Mutating a nanobody against FabZ

The target is 3-hydroxyacyl-[acyl-carrier-protein] dehydratase FabZ from Actinomycetota.

Target sequence: MTTHDPREFIPHRPPFLLVDTITELQPGVSGRGSYAVPHDLAILAGHFPDNPILPGVYQVEAIAQMGAAVVLSDERYAGSLPLFGGIDRARFRRVVRPGDVLELSIEMTSLSARAGKGQGRATVGGDLCADISLFFIIAPAGS

Starting nanobody sequence: QVQLVESGGGLVQPGRSLRLSCAASGYTISNAYSAWYRQAPGKQRELVASITDDGSLKYADSVKGRFTISRDNGKNTVYLQMNSLKPEDTAVYYCNVNARIYWGQGTQVTVSS

This is the structural model for those sequences.
Amino acid sequence: MTTHDPREFIPHRPPFLLVDTITELQPGVSGRGSYAVPHDLAILAGHFPDNPILPGVYQVEAIAQMGAAVVLSDERYAGSLPLFGGIDRARFRRVVRPGDVLELSIEMTSLSARAGKGQGRATVGGDLCADISLFFIIAPAGS
Amino acid sequence: QVQLVESGGGLVQPGRSLRLSCAASGYTISNAYSAWYRQAPGKQRELVASITDDGSLKYADSVKGRFTISRDNGKNTVYLQMNSLKPEDTAVYYCNVNARIYWGQGTQVTVSS
């Protein structure tokens, strides 16, 4: 089983890199990865004081970063910049806390020269935490 | 506008050395992921060497001990030192910066007698 460093594929970096490893990668098609929620993630002090909970939008972002890796690993899209175009639907099923390991997956449901759509999920211990439909705009880097 | 310009490629005999350079403009490469990829005729483009923003290094097994990636932040330039070149190293070499975002046009390296 070959794992990948997300820093090879996407430009995101700490504190806003929300993928630790990529465990499966089918360029332009699908991907799987993981994110261990740090206990010292700075935003948790404010969300919520004395009750740290990973905001649902961070699960969306983690899944989007997986989608960016799937797109950018495809040679057709190397040198492009997949930008978050929208969220068609987001459902959150379980609270995620520091110390949880999010298992992330995304499948591209459509992918063209200028846009992509993906369906993604985040689970902890096999239990569904987020179910997300995303839309990307794909632009040349430097435009 | 970001541009990456590779230089230092050419035709060399087996056992010799080459140093590839990649000068960046429009983007500061300090603390940026930098890599060299190569593509031989009829093959997919493959990672040769990378240096991450924290300085971690990765090399393809076929080049370990022979190739060294480095960067000079003062010159905004990424290098690939290629020693003990073999015919199997013949390829177009591409500079890559900021993960899969910025790419050079490539420089040909040919190793043959």
């Amino acid at each position: 089983m070959t794992t990948h460093d997300p820093r090879e594929f996407i430009p995101h970096r700490p504190p806003f890199l929300l993928v630790d490893t990529i465990t499966e990668l089918q360029p332009g098609v699908s991907g799987r990865g993981s994110y261990a929620v740090p206990h010292d993630l700075a935003i948790l002090a404010g969300h919520f004081p004395d009750n740290p909970i990973l905001p649902g939008v961070y699960q969306v972002e983690a899944i989007a970063q997986m989608g960016a890796a799937v797109v950018l690993s495809d040679e057709r899209y190397a040198g492009s910049l997949p930008l978050f175009g929208g969220i068609d639907r987001a459902r959150f099923r379980r609270v995620v806390r520091p110390g949880d390991v999010l298992e992330l997956s995304i499948e591209m449901t459509s992918l063209s020269a200028r846009a992509g759509k993906g369906q993604g999920r985040a689970t902890v211990g096999g239990d569904l935490c987020a179910d997300i439909s995303l839309f990307f705009i794909i632009a040349p880097a430097g435009s | 506008q970001v541009q990456l310009v590779e230089s230092g490629g050419g035709l060399v005999q087996p056992g010799r050395s080459l140093r590839l350079s990649c000068a960046a403009s429009g983007y500061t490469i300090s603390n940026a992921y930098s890599a060299w990829y190569r593509q031989a005729p009829g093959k997919q483009r493959e990672l040769v060497a990378s240096i991450t923003d924290d300085g971690s290094l990765k090399y393809a097994d076929s080049v370990k001990g022979r190739f060294t990636i480095s960067r000079d932040n003062g010159k905004n330039t990424v290098y690939l030192q290629m020693n003990s070149l073999k015919p199997e190293d013949t390829a177009v070499y591409y500079c890559n910066v900021n993960a899969r975002i910025y790419w050079g046009q490539g420089t040909q390296v040919t190793v043959s007698s």

All structures and binding effects described here are computed predictions, and none has been measured.

Candidate 1. Y33G+R100W changes two binder loops. Tyr33 in CDR1 lies against target Arg7 and Glu8. Arg100 in CDR3 contacts target Phe9 and Leu72, forms a salt bridge with Glu75, and hydrogen-bonds to the backbones of Leu72 and Gly79. The predicted consequence is greatly weakened binding. No reliable complex emerges, possibly because glycine removes the ring and tryptophan cannot replace the charge. The starting sequence remains the working design.

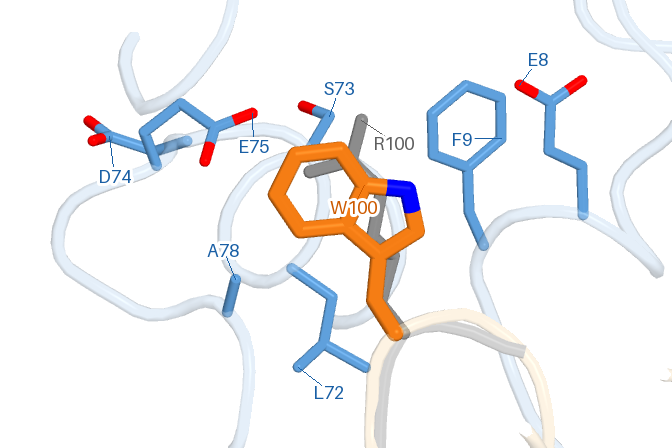
R100W is overlaid on the earlier pose, with the old side chain gray, the new one orange, and target residues including Phe9, Leu72 and Glu75 blue. The close-ups each come from a single predicted structure, whose polar contacts are dashed; the text counts only contacts that most of the models share.

Candidate 2. T52N+D53Y alters CDR2, where Thr52 rests against target Arg7 and Asp53 forms a salt bridge with target Arg13. With this pair, the binder ends up binding far worse in the prediction. Its placement is uncertain, and the pair is dropped. Leaving Arg13 without an acidic partner is a plausible cause.

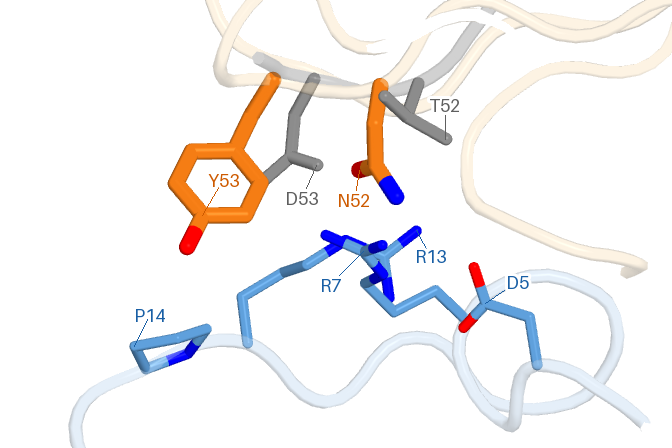
T52N+D53Y is shown with target Asp5, Arg7, Arg13 and Pro14.

Candidate 3. Y33F+R100V replaces the tyrosine beside target Arg7 and Glu8 and the arginine that reaches Phe9, Leu72, Glu75 and Gly79. Assessed against the target, the variant is predicted to bind much less strongly than the working design. It has no dependable pose and is discarded. Phenylalanine keeps the ring, so suspicion falls mainly on valine, which lacks arginine's reach and charge.

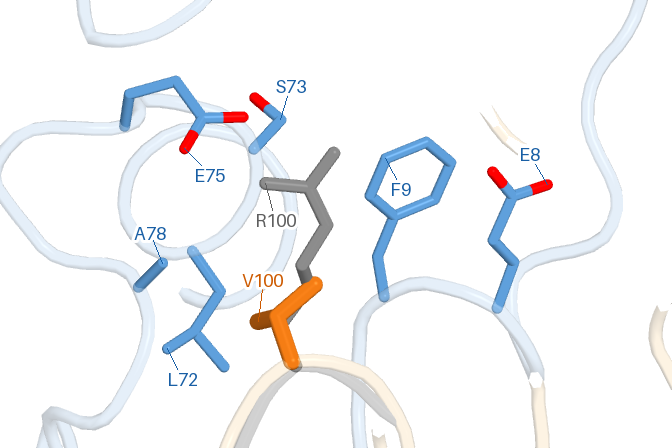
R100V is overlaid on the earlier pose near target Phe9, Leu72 and Glu75.

Candidate 4. R100W+I101L changes the arginine paired with target Glu75 and the isoleucine that sits against target Pro11 and Leu72. The substitutions sharply reduce predicted affinity. The binder cannot be placed reliably, and neither is kept. Loss of Arg100 is again a likely factor, although leucine's different branching may also matter.

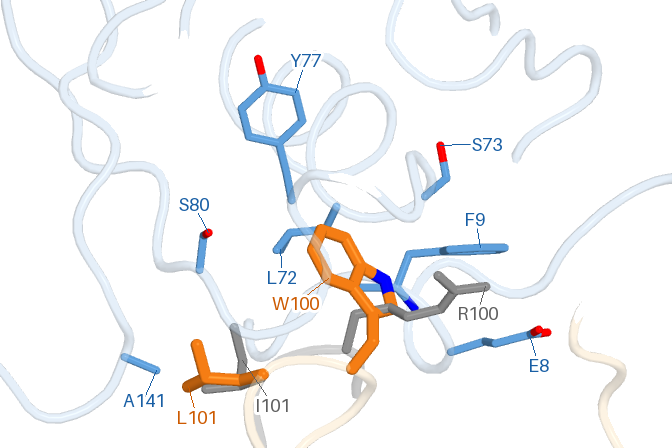
R100W+I101L is overlaid on the earlier pose near target Phe9, Leu72, Ser73 and Ser80.

Candidate 5. D54E+Y102E involves binder Asp54, which pairs with target Arg7, and binder Tyr102, which leans on target Ala141. In this variant, predicted recognition of the target is much poorer. Glu54 keeps the salt bridge, while Glu102 only grazes target Ala141 and Gly142. Lost aromatic packing or a more flexible acid at position 54 could contribute, but the contacts hardly explain so large a drop. The working design stands.

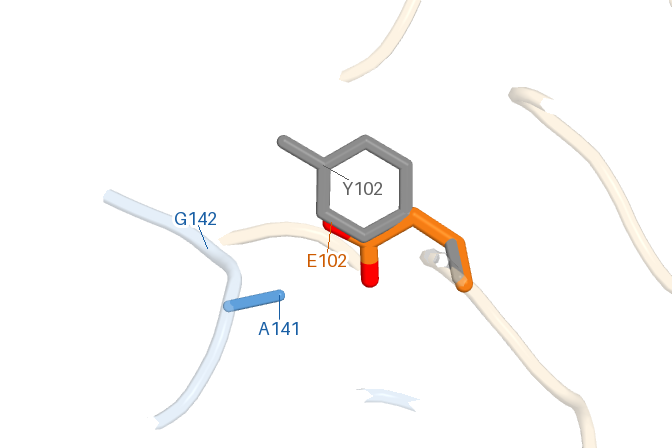
Y102E is shown beside target Ala141 and Gly142.

Candidate 6. D53Y+N98G replaces the acidic partner of target Arg13 and a CDR3 asparagine that just brushes target Pro11. The computed consequence is severely weakened binding. With no trustworthy pose, the cause can only be inferred: tyrosine removes a charge pair, and glycine may loosen the loop. Both are set aside.

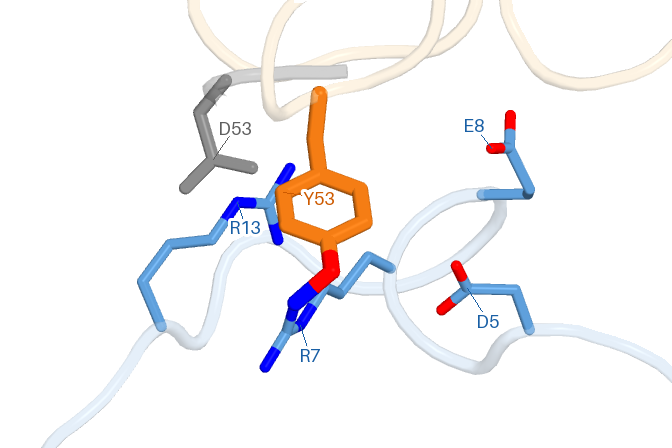
D53Y is shown with target Asp5, Arg7, Glu8 and Arg13.

Candidate 7. A99M+I101A redistributes bulk in CDR3, where Ala99 touches target Phe9 and Ile10, and Ile101 touches target Pro11 and Leu72. As for these mutations, the binder is expected to end up binding far worse. No clear binding mode appears, and they are dropped. Methionine may crowd a tight space, while alanine may leave a hydrophobic patch uncovered.

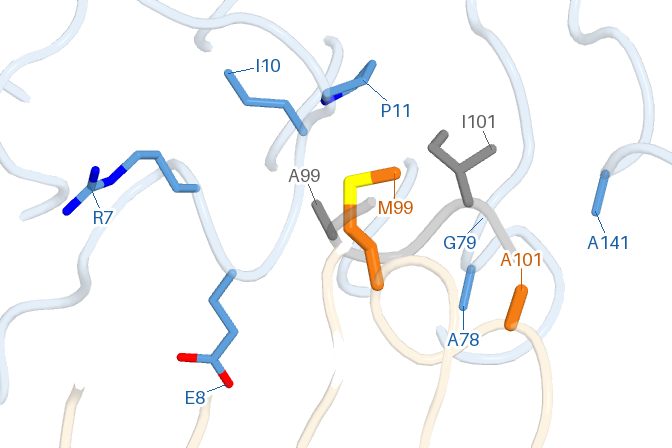
A99M+I101A is shown near target Arg7, Ile10, Pro11 and Gly79.

Candidate 8. K58V+A99S changes the CDR2 lysine paired with target Glu8 and the alanine against target Phe9 and Ile10. The variant is predicted to bind less strongly than the working design. Val58 makes no lasting contact. Ser99 keeps alanine's packing and adds hydrogen bonds to target Arg13 and the backbones of Arg7 and Ile10. The lost salt bridge probably outweighs anything those bonds offer, and the pair is not retained.

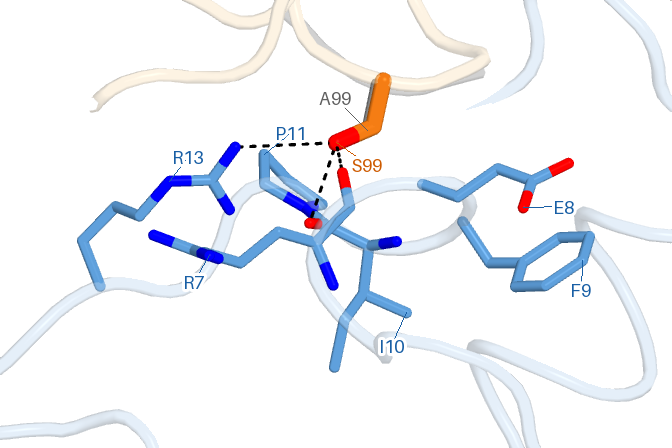
A99S is shown among target Arg7, Phe9, Ile10 and Arg13.

Candidate 9. D53S+Y102F alters the aspartate that pairs with target Arg13 and the tyrosine on target Ala141. These substitutions greatly reduce modelled affinity. The complex is poorly defined, and the working design is unchanged. Since phenylalanine preserves the aromatic ring, the missing charge at position 53 is the likelier cause.

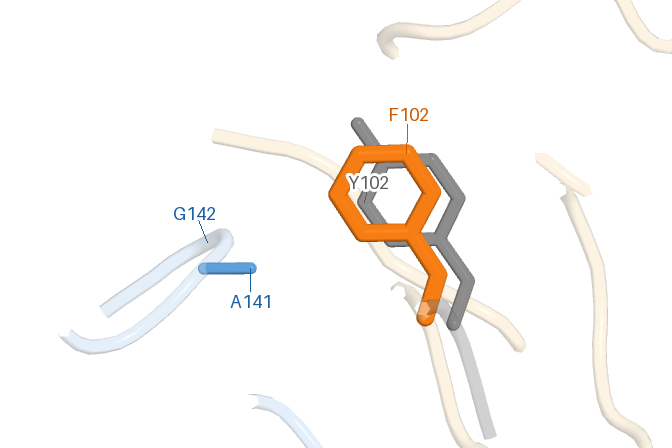
Y102F is shown beside target Ala141 and Gly142.

Candidate 10. D53E+Y102R changes the same binder partners of target Arg13 and Ala141. In this variant, computed recognition is far poorer. It yields no reliable pose and is discarded. Glutamate retains the negative charge, so side-chain length may matter at position 53, although the new arginine could equally be responsible.

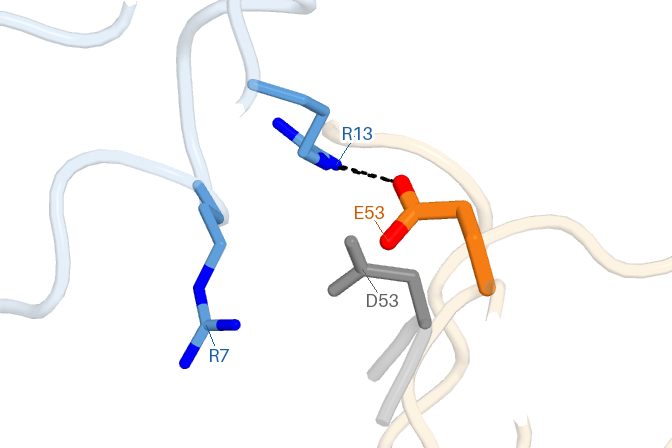
D53E is shown with target Arg7 and Arg13.

Candidate 11. Y33Q+Y102V replaces two binder rings, one against target Arg7 and Glu8 and the other against Ala141. The predicted consequence is weakened binding. Gln33 still meets Glu8 but loses Arg7, and Val102 has no persistent contact. Reduced packing seems to cost affinity while still allowing a defined complex. Neither mutation is carried forward.

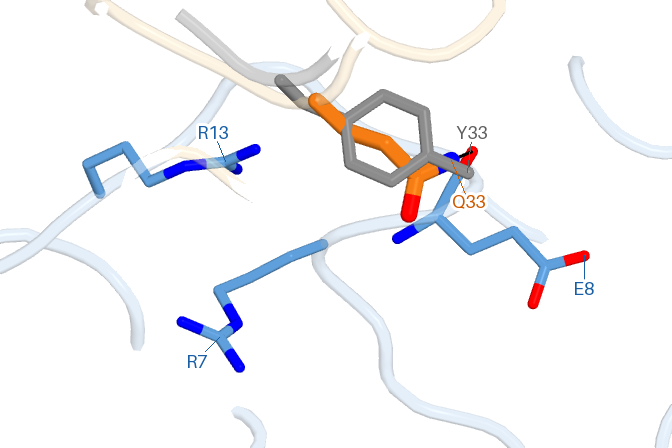
Y33Q is shown with target Arg7, Glu8 and Arg13.

Candidate 12. D53P+A99K replaces the aspartate paired with target Arg13 and the alanine beside target Phe9 and Ile10. Here the binder ends up with far worse predicted binding. Its position is unresolved, and the pair is dropped. Proline removes the charge and may distort CDR2, while lysine probably brings unwelcome bulk and positive charge near the target's arginines.

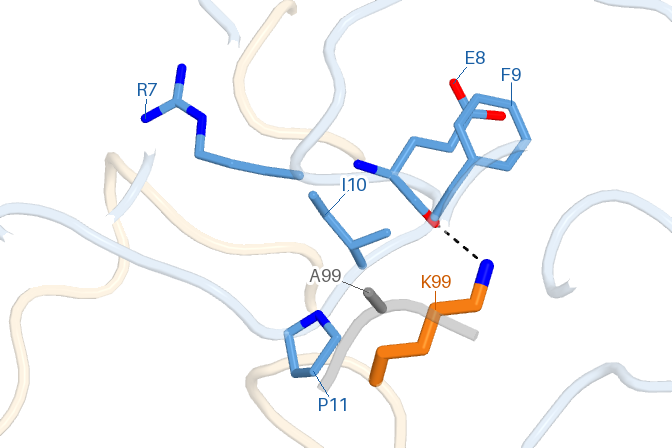
A99K is shown with the target stretch from Arg7 to Pro11.

Candidate 13. D54E+I101T changes the acid paired with target Arg7 and the isoleucine on target Pro11 and Leu72. The variant is computed to bind much less strongly than the working design. No convincing complex forms, and it is set aside. Glu54 can hold its salt bridge in candidate 5, which suggests that the smaller, more polar threonine helps unsettle the pose.

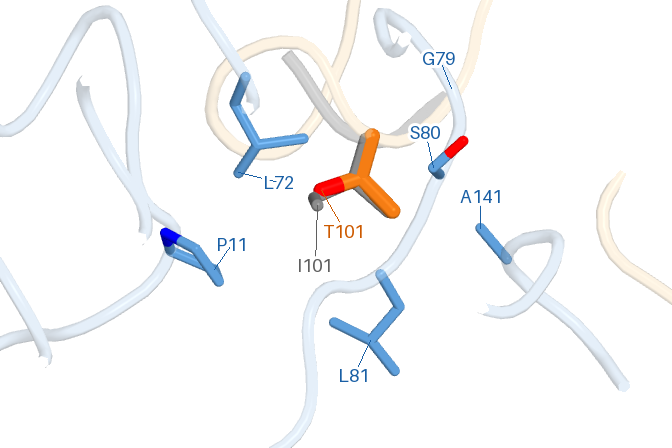
I101T is overlaid on the earlier pose near target Pro11, Leu72 and Leu81.

Candidate 14. D53G+D54N changes the neighbouring CDR2 aspartates that pair with target Arg13 and Arg7, respectively. The substitutions steeply reduce expected affinity. The binder finds no dependable placement, and neither is kept. Asparagine is close to aspartate in shape, but both new residues are neutral, so lost charge complementarity is a likely explanation.

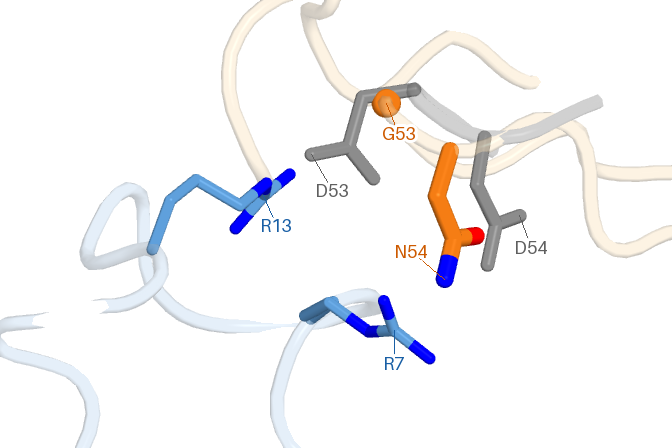
D53G+D54N is shown with target Arg7 and Arg13.

Candidate 15. T52I+A99S alters the threonine against target Arg7 and the alanine against target Phe9 and Ile10. In this variant, predicted recognition is better. Ile52 only skims target Asp5 and Arg7. Ser99 retains the packing and again hydrogen-bonds to target Arg13 and the backbones of Arg7 and Ile10. Elsewhere, binder Arg45 gains packing with target Glu75, and binder Arg100 with target Ser73. Serine's bonds may pay off with binder Lys58 intact, though neither mutation is tested alone. This becomes the working design.

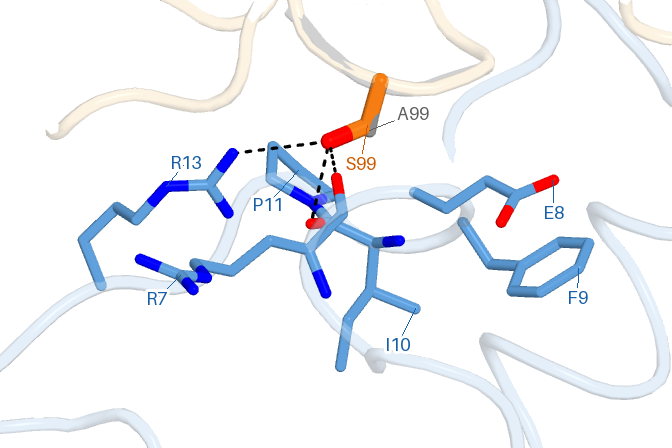
A99S is shown with target Arg7, Phe9, Ile10 and Arg13.

Candidate 16. D53W+I101Y replaces the aspartate that now both rests against and forms a salt bridge with target Arg13, and the isoleucine on target Pro11 and Leu72. The modelled consequence is greatly weakened binding. No reliable pose emerges, perhaps because the charge pair is gone and the large rings fit poorly. The working design remains T52I+A99S.

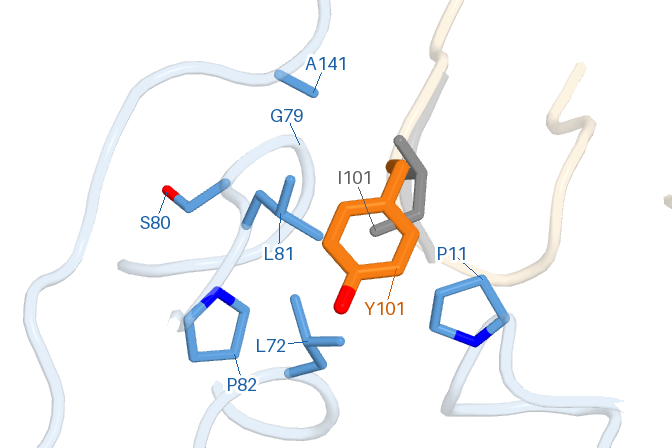
I101Y is overlaid on the earlier pose near target Pro11, Leu72, Leu81 and Pro82.

Candidate 17. I52Y+S99A changes the isoleucine in light contact with target Asp5 and Arg7, and the serine that touches target Phe9 and hydrogen-bonds to Arg7, Ile10 and Arg13. As for this pair, the binder is predicted to end up binding better. Tyr52 settles against Asp5 and Arg7, while Ala99 keeps its packing on Phe9 and Ile10 without the hydrogen bonds. The broad ring may supply contact that isoleucine cannot, and serine's bonds appear dispensable. This becomes the working design.

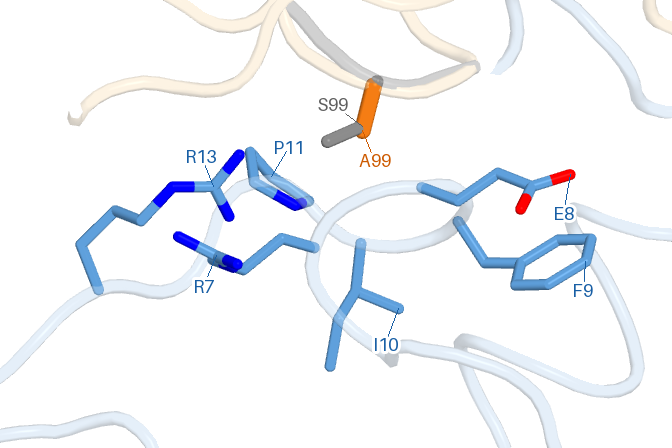
S99A is shown among target Arg7, Phe9, Ile10 and Arg13.

Candidate 18. Y52T+D53Q replaces the ring on target Asp5 and Arg7 and the aspartate paired with target Arg13. The variant is predicted to bind far less strongly than the working design. It cannot be placed reliably and is discarded. Restoring Thr52 leaves D53Q as the only difference from the starting nanobody, which has a defined pose, so the loss of that pose points to position 53.

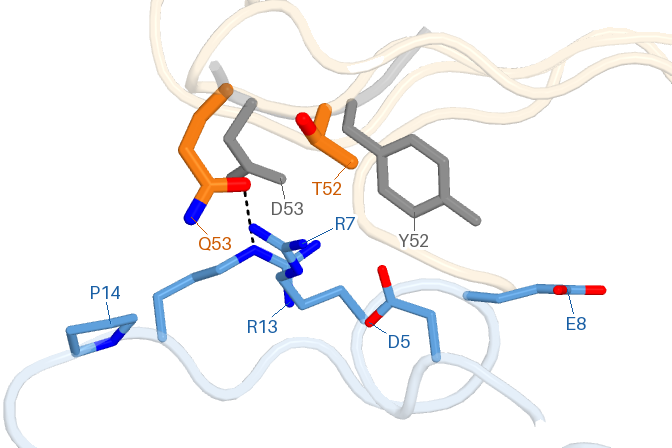
Y52T+D53Q is shown with target Asp5, Arg7 and Arg13.

The best design overall is candidate 17, which has a confidently modelled interface and better predicted binding than the start. Because position 99 returns to alanine, its only net mutation is T52Y, and the gain over the start can be assigned to that change.

Final nanobody sequence: QVQLVESGGGLVQPGRSLRLSCAASGYTISNAYSAWYRQAPGKQRELVASIYDDGSLKYADSVKGRFTISRDNGKNTVYLQMNSLKPEDTAVYYCNVNARIYWGQGTQVTVSS

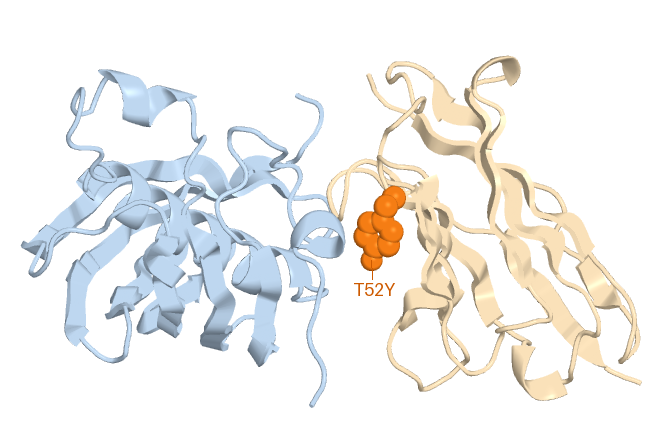
The final complex shows the target in pale blue and the binder in pale orange, with the T52Y side chain as orange spheres.

The predictions favor a binder that matches this target's charges. Binder Asp53, Asp54 and Lys58 pair with target Arg13, Arg7 and Glu8, respectively, while binder Arg100 and framework Arg45 share target Glu75. The case for aspartate at position 53 is the strongest: every candidate that replaces it loses a defined pose, even with glutamate. Evidence for the others is less direct, since their mutations come in pairs and Arg45 is never varied.

Around these charges, the predictions favor tyrosine at binder position 52 against target Asp5 and Arg7, a small alanine or serine at 99 against target Phe9 and Ile10, and isoleucine at 101 against target Pro11 and Leu72. Binder Tyr33 and Trp103 add packing on target Glu8 and Ala78. No candidate that replaces binder Tyr102 improves, although it is not among the final design's main contacts. The changes to avoid are neutralizing the salt bridges, lengthening the CDR2 acids, adding bulk at position 99, and reshaping Arg100 or Ile101.